The target is a non-heme iron oxygenase ferredoxin subunit from the Microgenomates group.

Target sequence: MGEFVKVGKISEVTNGKMKVFNIGGKQIAIANIDGEYLAFDDACTHAQCSLAGGMLDGHTLTCYCHGAQFDIKTGKVLAPPAPSPISIYKVKVEGEDIFIEI

Starting minibinder: ETEQARQRRLFRKIQRSPKRERFFRLMRLLLAAKYGGDDEAADRRRLEEFAALLPEAKRAEGRRLRRKVRRERDDDAYDEARAFVLEVMAQ

Here is the predicted structure of the unmutated complex.
């Protein structure tokens, strides 16, 4: 069981947007989908491109480097060329603060 | 229609078009501006490659926007440049 770490405020990740946070040397993307906050590794497993810079459509995220797709709720690969899933992190919102379990 | 919904629509149009691969090449070069290392000669080559993939009429603006991303390396500059690439490629 990991430890929840404060990463930022809900105002930093507006609806429909994603933002990268550096937490303990890890690059973690946080997406806001209609008030649901989802956290995942920012590096695409294919070529290390930033996933936060990609296209979010529902829970489907498309990496802009080569078109790999992931389900950001589960981390599963939905389309090539990514070879493996991305890690998903538990998110807790308390007041205006966003926490993730690392 | 929100800006996010508009950008999703433009992206879907691009994905169905013969410009799909060119769009991804442009986006790789744009992401390299934001996240790439400090090799300035390599980045100058990427800037010209980026411009060459745009219609001639859009090259000057494309260079300006990508230079801003390289200089500032922030979300606002990236968002502006991404919107530009989506617009140009969806035409």
């Amino acid at each position: 069981m990991g430890e929840f770490v404060k990463v930022g405020k809900i105002s930093e990740v507006t609806n429909g947007k994603m933002k990268v946070f550096n937490i303990g040397g890890k690059q973690i993307a946080i997406a806001n989908i209609d008030g649901e906050y989802l956290a995942f590794d920012d590096a695409c497993t294919h070529a290390q491109c930033s996933l936060a810079g990609g296209m979010l459509d529902g829970h489907t995220l498309t990496c802009y480097c080569h078109g790999a797709q992931f389900d950001i709720k589960t981390g599963k690969v939905l389309a090539p060329p990514a070879p493996s899933p991305i890690s998903i992190y538990k998110v807790k919102v308390e007041g205006e603060d966003i926490f993730i379990e690392i | 229609e929100t800006e996010q919904a508009r950008q999703r629509r433009l992206f879907r149009k691009i994905q169905r078009s013969p410009k799909r691969e060119r769009f991804f090449r442009l986006m790789r070069l744009l992401l390299a501006a934001k996240y790439g290392g400090d090799d300035e000669a390599a980045d100058r080559r990427r800037l010209e490659e980026f411009a060459a993939l745009l219609p001639e009429a859009k090259r000057a603006e494309g260079r300006r926007l990508r230079r801003k991303v390289r200089r500032e390396r922030d979300d606002d500059a990236y968002d502006e440049a991404r919107a530009f690439v989506l617009e140009v490629m969806a035409q």

All structures and outcomes here are predicted rather than measured, and real binding may differ.

## Round 1: M27Y

Met27, in the binder's second helix, rests against the target's Tyr64. With M27Y the design ranks lower, and the starting sequence remains the incumbent. The variant has no reliable placement on the target, so its contacts are unknown. A rigid ring may fit less easily beside Tyr64 than flexible methionine does.

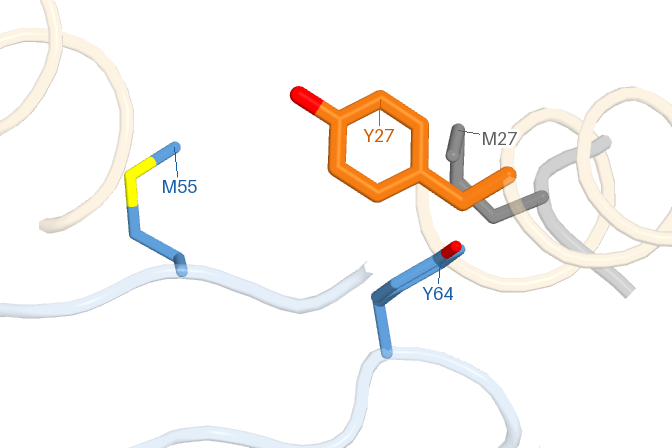
M27Y, with the old side chain in gray, the new one in orange, and the target's Met55 and Tyr64 in blue. Throughout, dashed lines are the polar contacts of just the one model drawn; a bond that most other predictions lack is treated as absent in the text.

## Round 2: R28Q

R28Q replaces a helix 2 arginine that hydrogen-bonds to the backbone of the target's Cys65 and lies against Cys65 and His66. Predicted affinity is about the same, and the change is not kept. Gln28 loses the His66 contact but still touches Cys65 and bonds to its backbone, which suggests that the hydrogen bond matters more than the positive charge.

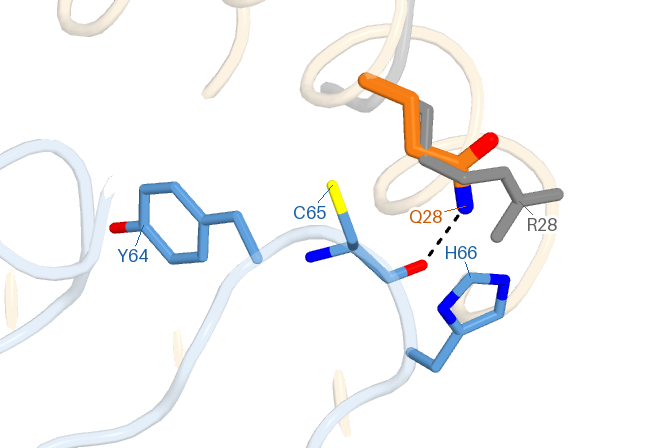
R28Q beside the target's Tyr64, Cys65 and His66.

## Round 3: R82Y

In helix 5, the binder's Arg82 hydrogen-bonds to the backbone of the target's Gly53 and Gly54 and leans on Tyr64. The R82Y variant is predicted to bind worse and is dropped. No dependable complex emerges, possibly because a broad, stiff aromatic side chain is hard to accommodate between the glycines and Tyr64.

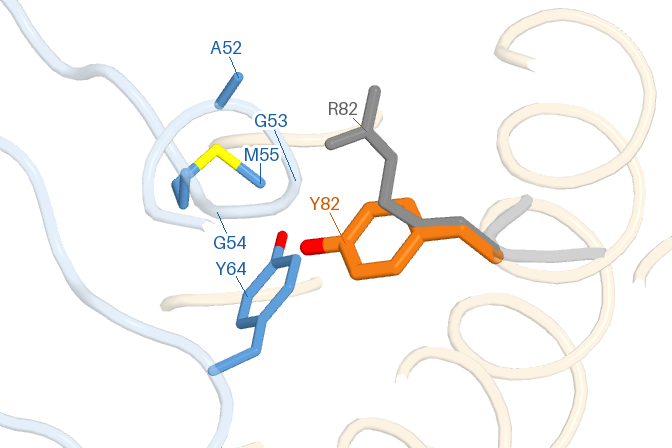
R82Y overlaid on the incumbent's pose, near the target's Gly53, Gly54 and Tyr64.

## Round 4: F24L

F24L puts a smaller hydrophobic residue in place of Phe24, which reaches from helix 2 to the target's Tyr64 and Gly67. The result ranks far lower than the incumbent, and its position on the target is uncertain. Glycine leaves the backbone exposed for a flat ring to cover, and branched leucine probably cannot match that shape.

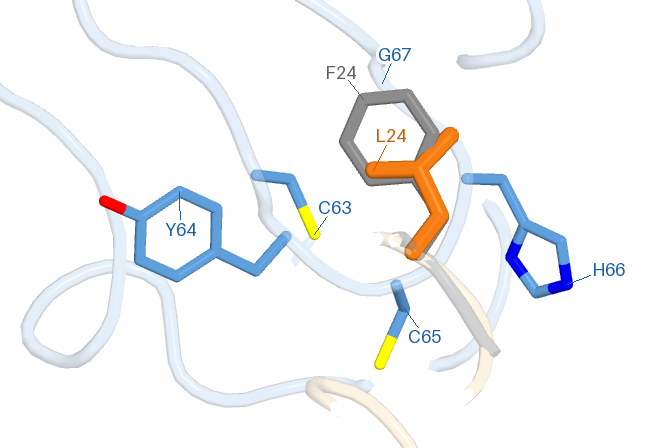
F24L superimposed on the incumbent's pose, with target residues Cys63 through Gly67.

## Round 5: F24S

The same binder ring, lying against the target's Tyr64 and Gly67, gives way to a small polar side chain in F24S. This variant is expected to be a much weaker binder and is set aside. The prediction finds no convincing arrangement for it. Serine presumably leaves most of the ring's space empty.

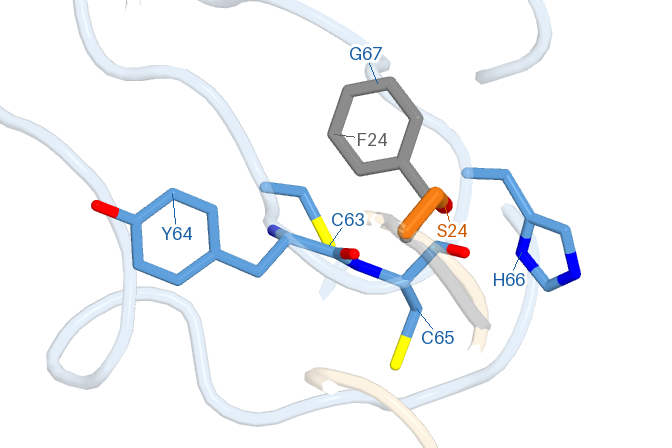
F24S placed on the incumbent's pose, facing target residues Cys63 through Gly67.

## Round 6: R28V

R28V exchanges the arginine that bonds to the target's Cys65 backbone and touches His66 for a short, branched residue. Predicted affinity is lower, so Arg28 stays. The variant cannot be placed with confidence. Unlike glutamine, valine has no side-chain hydrogen-bond donor, which may explain why the two fare differently.

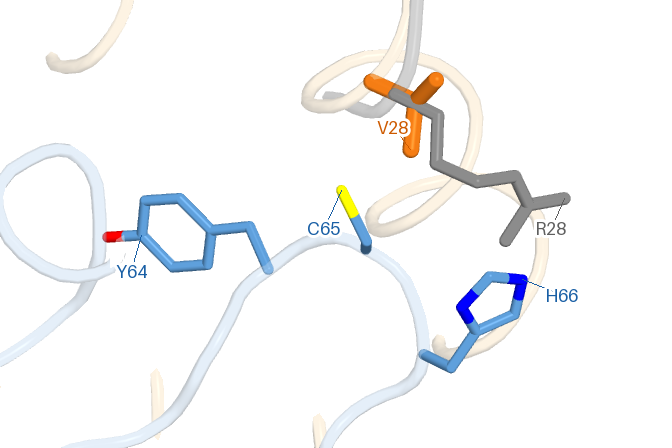
R28V with the target's Tyr64, Cys65 and His66.

## Round 7: Y35Q

Further along helix 2, the binder's Tyr35 touches the target's Ser50 and hydrogen-bonds to it. With Y35Q the design ranks far higher and becomes the incumbent.

Gln35 makes no lasting contact with the target, while the binder's Phe24 now also reaches the target's His66. One reading is that the bulky tyrosine holds helix 2 in a less favorable position, and that removing it lets the helix settle against the Tyr64 loop. A residue can form a hydrogen bond and still cost more than it contributes.

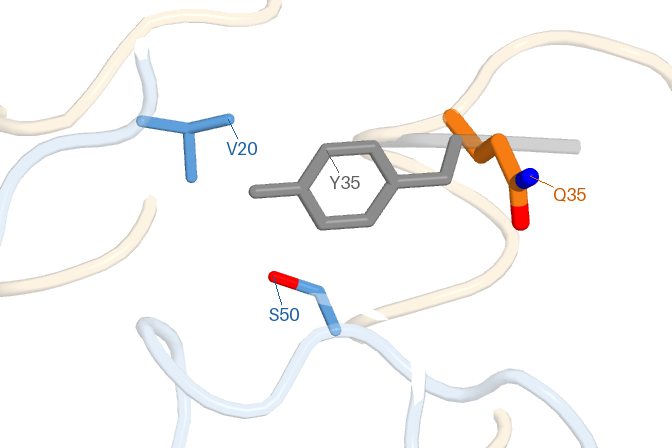
Y35Q near the target's Val20 and Ser50.

## Round 8: Q4N

Q4N shortens Gln4 in helix 1, which hydrogen-bonds to the backbone of the target's Asn15 and touches Gly16. The ranking is essentially unchanged, and the incumbent stands. Asn4 keeps the hydrogen bond but loses Gly16. Elsewhere, the binder's Asp75 gains a salt bridge to the target's Lys19, while its Arg82 comes close to the target's like-charged Lys17. These gains and losses may cancel.

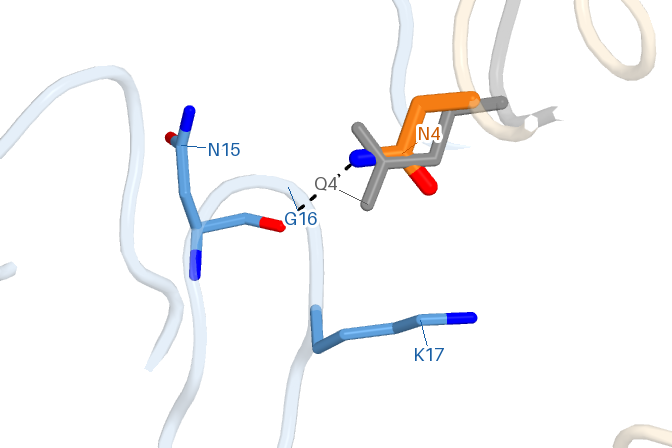
Q4N alongside the target's Asn15, Gly16 and Lys17.

## Round 9: F24M and M27E

F24M and M27E alter neighboring turns of helix 2. In the incumbent, Phe24 covers the target from Tyr64 through Gly67, and Met27 also meets Tyr64. The pair is predicted to bind far worse and is discarded. It yields no trustworthy complex. Losing the ring or putting a charge into a nonpolar contact could each do harm, and this round cannot separate them.

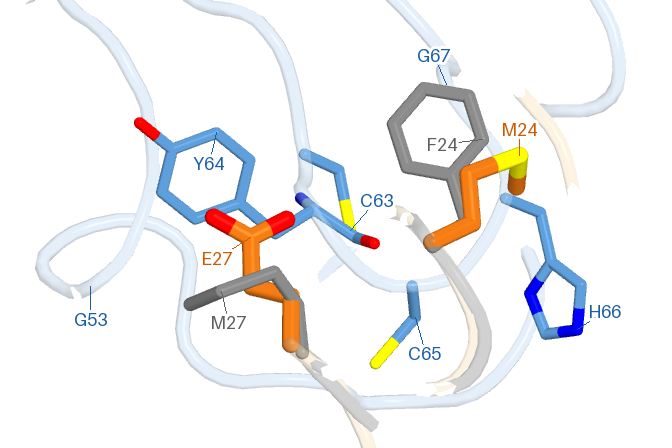
F24M and M27E overlaid on the incumbent's pose, with the target's Gly53 and Cys63 through Gly67.

## Round 10: R12V and D79N

The binder's Arg12, in helix 1, forms a salt bridge with the target's Asp57, and its Asp79, in helix 5, forms one with the target's Lys17. R12V and D79N neutralize both binder positions. The variant ranks lower, and neither change is kept. Val12 and Asn79 both lack a stable partner on the target. Lost charge pairing is the likely cause, though the share of each change is unknown.

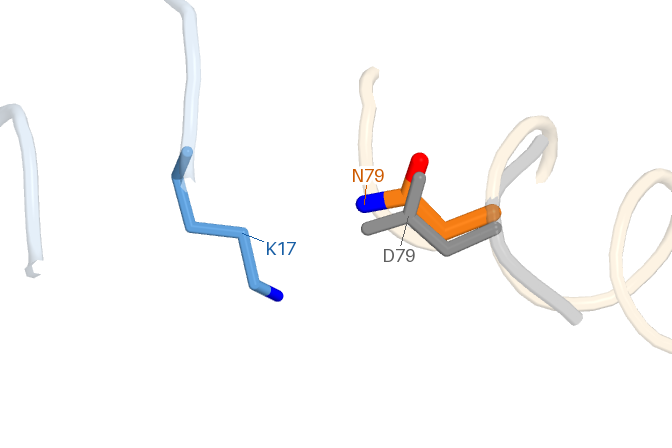
D79N and the target's Lys17.

## Round 11: Q4I and R20L

Q4I replaces the glutamine that bonds to the target's Asn15 backbone and touches Gly16. R20L replaces a helix 2 arginine that only grazes the target's His66 and Gly67. Predicted affinity is higher, and both changes join Y35Q in the new incumbent.

Ile4 lies against the target's Gly16 and Lys17, Leu20 has no persistent target contact, and the binder's Asp75 gains a salt bridge with the target's Lys19. The new packing at position 4 is easy to see, but this round alone cannot assign the gain to either change.

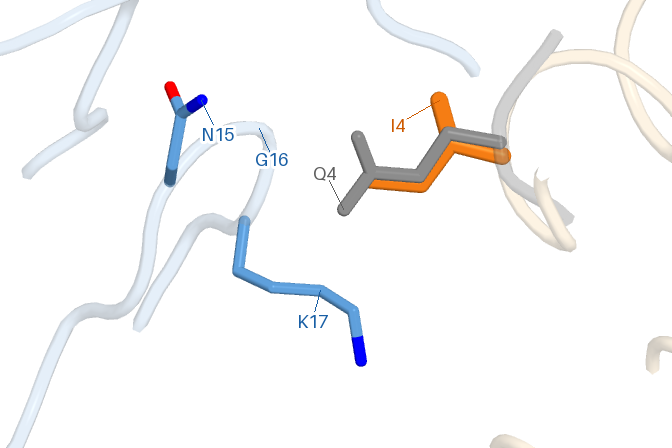
Q4I next to the target's Asn15, Gly16 and Lys17.

## Round 12: L20R

L20R returns arginine to binder position 20, where leucine makes no regular contact with the target, and leaves Ile4 in place. The design ranks far lower, so Leu20 stays.

Arg20 just brushes the target's Gly67, and the binder's Arg28 loses a hydrogen bond that it makes to the target's His66 in the incumbent. The reversal shows that Leu20 matters to the prediction, although direct contacts do not explain why. Leucine may steady the binder's own structure, or arginine may disturb the approach of helix 2.

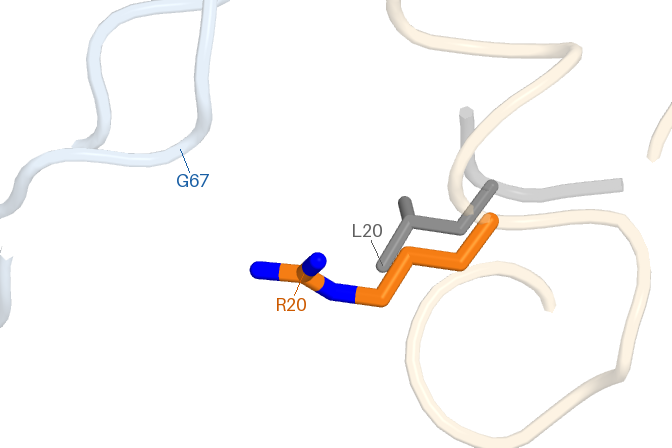
L20R near the target's Gly67.

## Round 13: Q35Y

The binder's Gln35 has no consistent partner on the target, and Q35Y restores the tyrosine that meets the target's Ser50 in the starting design. The variant is expected to be a far weaker binder and is not retained. Its binding position is unresolved. This agrees with round 7 and supports the idea that tyrosine here interferes with the seating of helix 2.

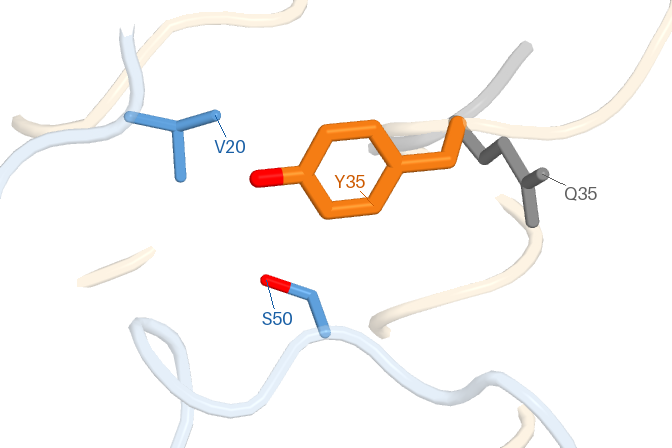
Q35Y superimposed on the incumbent's pose, with the target's Val20 and Ser50.

## Round 14: F24Q and R82T

F24Q replaces the ring lying along the target's Tyr64 to Gly67, and R82T replaces the arginine that bonds to the target's Gly53 and Gly54 and touches Tyr64. Predicted affinity is far lower, leaving the incumbent in place. No credible bound arrangement appears. Given rounds 4 and 5, losing Phe24 could be enough to explain this, so the result says little about threonine at position 82.

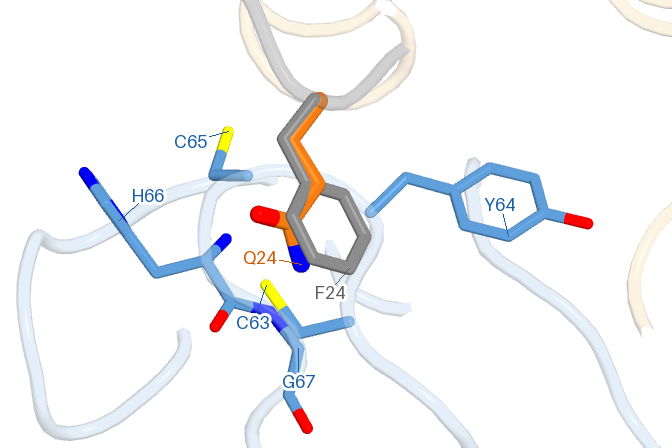
F24Q placed on the incumbent's pose, beside target residues Cys63 through Gly67.

## Round 15: Q7I

Gln7, in the binder's first helix, makes only glancing contact with the target's Met55. Q7I makes it hydrophobic and branched. The design is predicted to bind far worse and is dropped. It has no well-defined position on the target, and the faint original contact does not account for so large a loss.

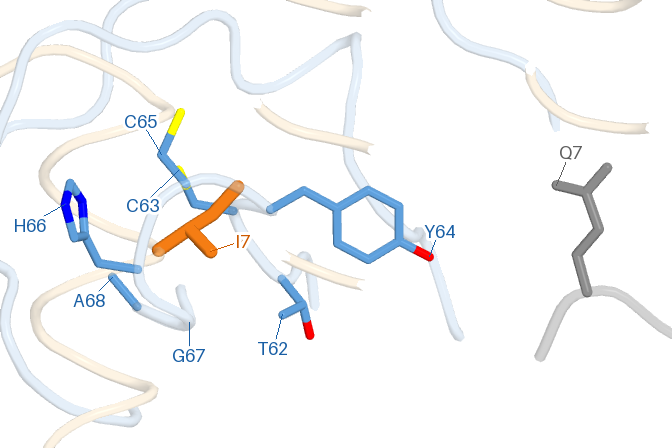
Q7I, shown with target residues Thr62 through Ala68.

## Round 16: D79F

D79F puts an aromatic ring where the binder's Asp79 pairs with the target's Lys17. The variant ranks about level with the incumbent, which keeps Asp79. Phe79 rests on Lys17, so packing against the lysine may compensate for the salt bridge, something Asn79 does not offer in round 10. The binder's Arg28 also loses its hydrogen bond to the target's His66, suggesting that this loss alone does not explain round 12.

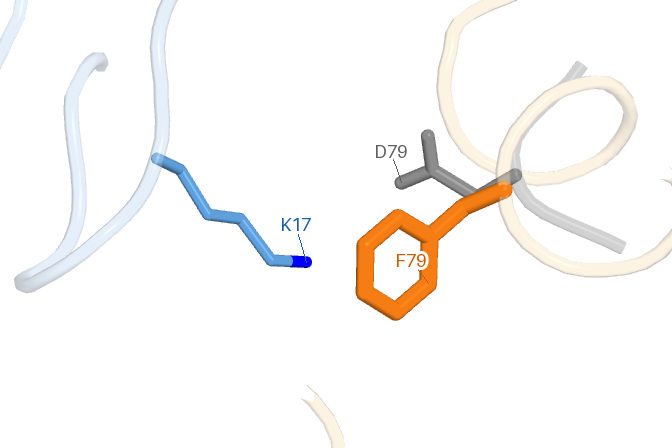
D79F beside the target's Lys17.

## Round 17: R82E

R82E reverses the charge of the helix 5 residue that bonds to the backbone of the target's Gly53 and Gly54 and lies against Tyr64. The design is expected to be a stronger binder and takes over as the incumbent.

Glu82 gives up the glycine bonds and instead hydrogen-bonds to Tyr64 while still resting against it. The binder's Leu86 gains contact with the target's Met55. In exchange, binder residues Arg8 and Phe24 lose touch with the target's Met55 and Cys65, respectively, and Arg28 no longer hydrogen-bonds to the target's His66. A carboxylate is a good acceptor for a tyrosine hydroxyl, which may explain the gain. Negative charge may also suit a position that can come near the target's Lys17.

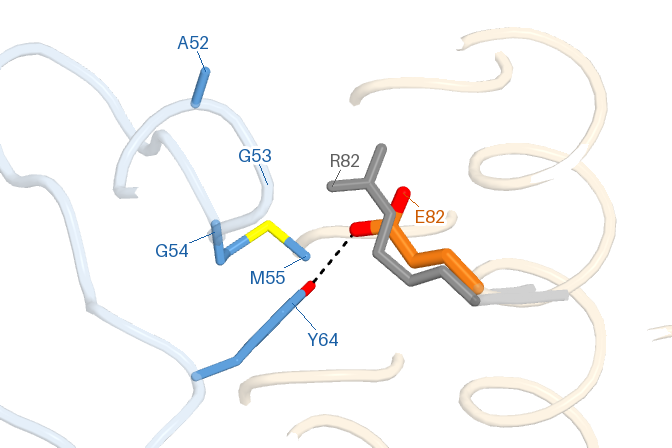
R82E with the target's Ala52 through Met55 and Tyr64.

## Round 18: Q7L

Q7L puts leucine in place of the binder's Gln7, which skims the target's Met55. This ranks far lower, and the incumbent is unchanged. The complex is too uncertain to read contacts from. Leucine favors helices, so isoleucine's branching near the backbone is unlikely to be the whole explanation for round 15. The position may need a polar side chain, for reasons the contacts do not reveal.

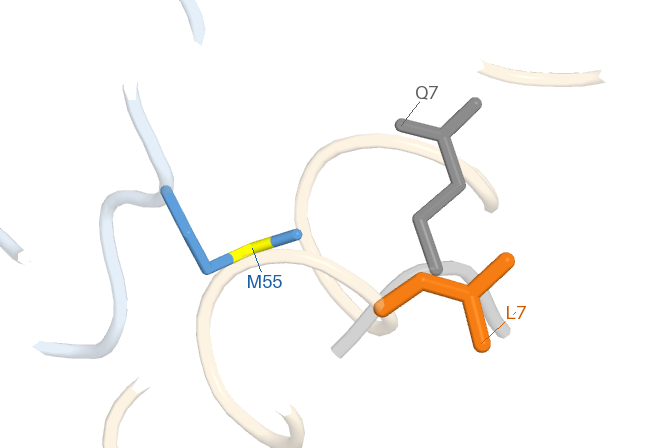
Q7L overlaid on the incumbent's pose, near the target's Met55.

## Round 19: R28M

The binder's Arg28 still bonds to the target's Cys65 backbone and lies along Cys65 and His66. R28M substitutes a long, flexible, nonpolar side chain. Predicted affinity is much lower, and the change is rejected. The prediction does not settle on a bound position. Since glutamine is tolerated while valine and methionine are not, the likely requirement is a hydrogen-bond donor that can reach the target's backbone.

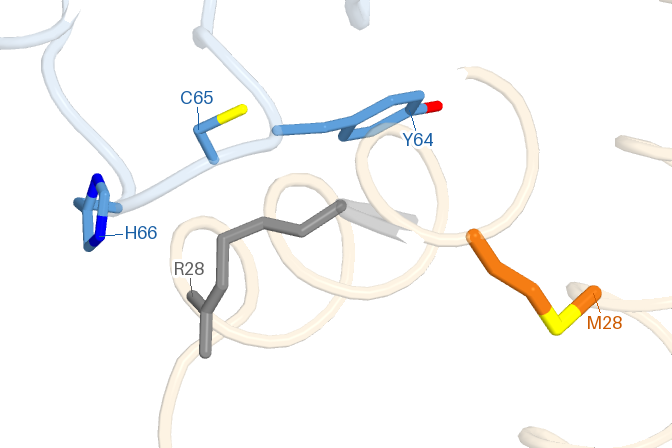
R28M superimposed on the incumbent's pose, with the target's Tyr64, Cys65 and His66.

## The final design

The best design overall is the incumbent from round 17, carrying Q4I, R20L, Y35Q and R82E. It ranks far higher than the starting design, and its interface is predicted with confidence.

Final sequence: ETEIARQRRLFRKIQRSPKLERFFRLMRLLLAAKQGGDDEAADRRRLEEFAALLPEAKRAEGRRLRRKVRRERDDDAYDEAEAFVLEVMAQ

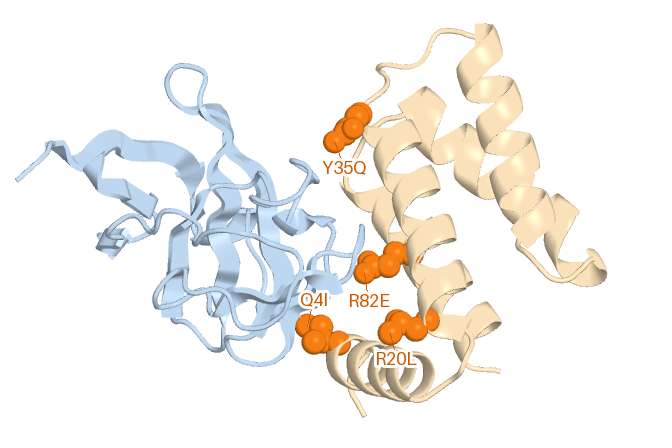
The whole final complex, with the target in pale blue, the binder in pale orange, and side chains that differ from the start as orange spheres.

## What this target wants from a binder

The predictions favor a binder that surrounds the target's Tyr64. The binder's Phe11, Phe23, Phe24 and Met27 supply nonpolar packing, and Glu82 adds a hydrogen bond. Phenylalanine is strongly preferred at position 24, where it also covers the target's His66 and Gly67. Position 28 favors a long polar donor, arginine or glutamine, for the target's Cys65 backbone.

Around this center, binder residues Arg8 and Arg12 pair with the target's Asp57, while Asp75 and Asp79 pair with its Lys19 and Lys17. Position 79 also accepts phenylalanine. The binder's Ile4, Tyr78 and Leu86 meet the target's Gly16, Gly53 and Met55, respectively, though their individual contributions are not established.

Positions with little direct contact matter too: the predictions favor glutamine at binder positions 7 and 35 and leucine at 20. They disfavor isoleucine or leucine at 7, arginine at 20, valine or methionine at 28, tyrosine at 27, 35 or 82, and neutralizing positions 12 and 79 together.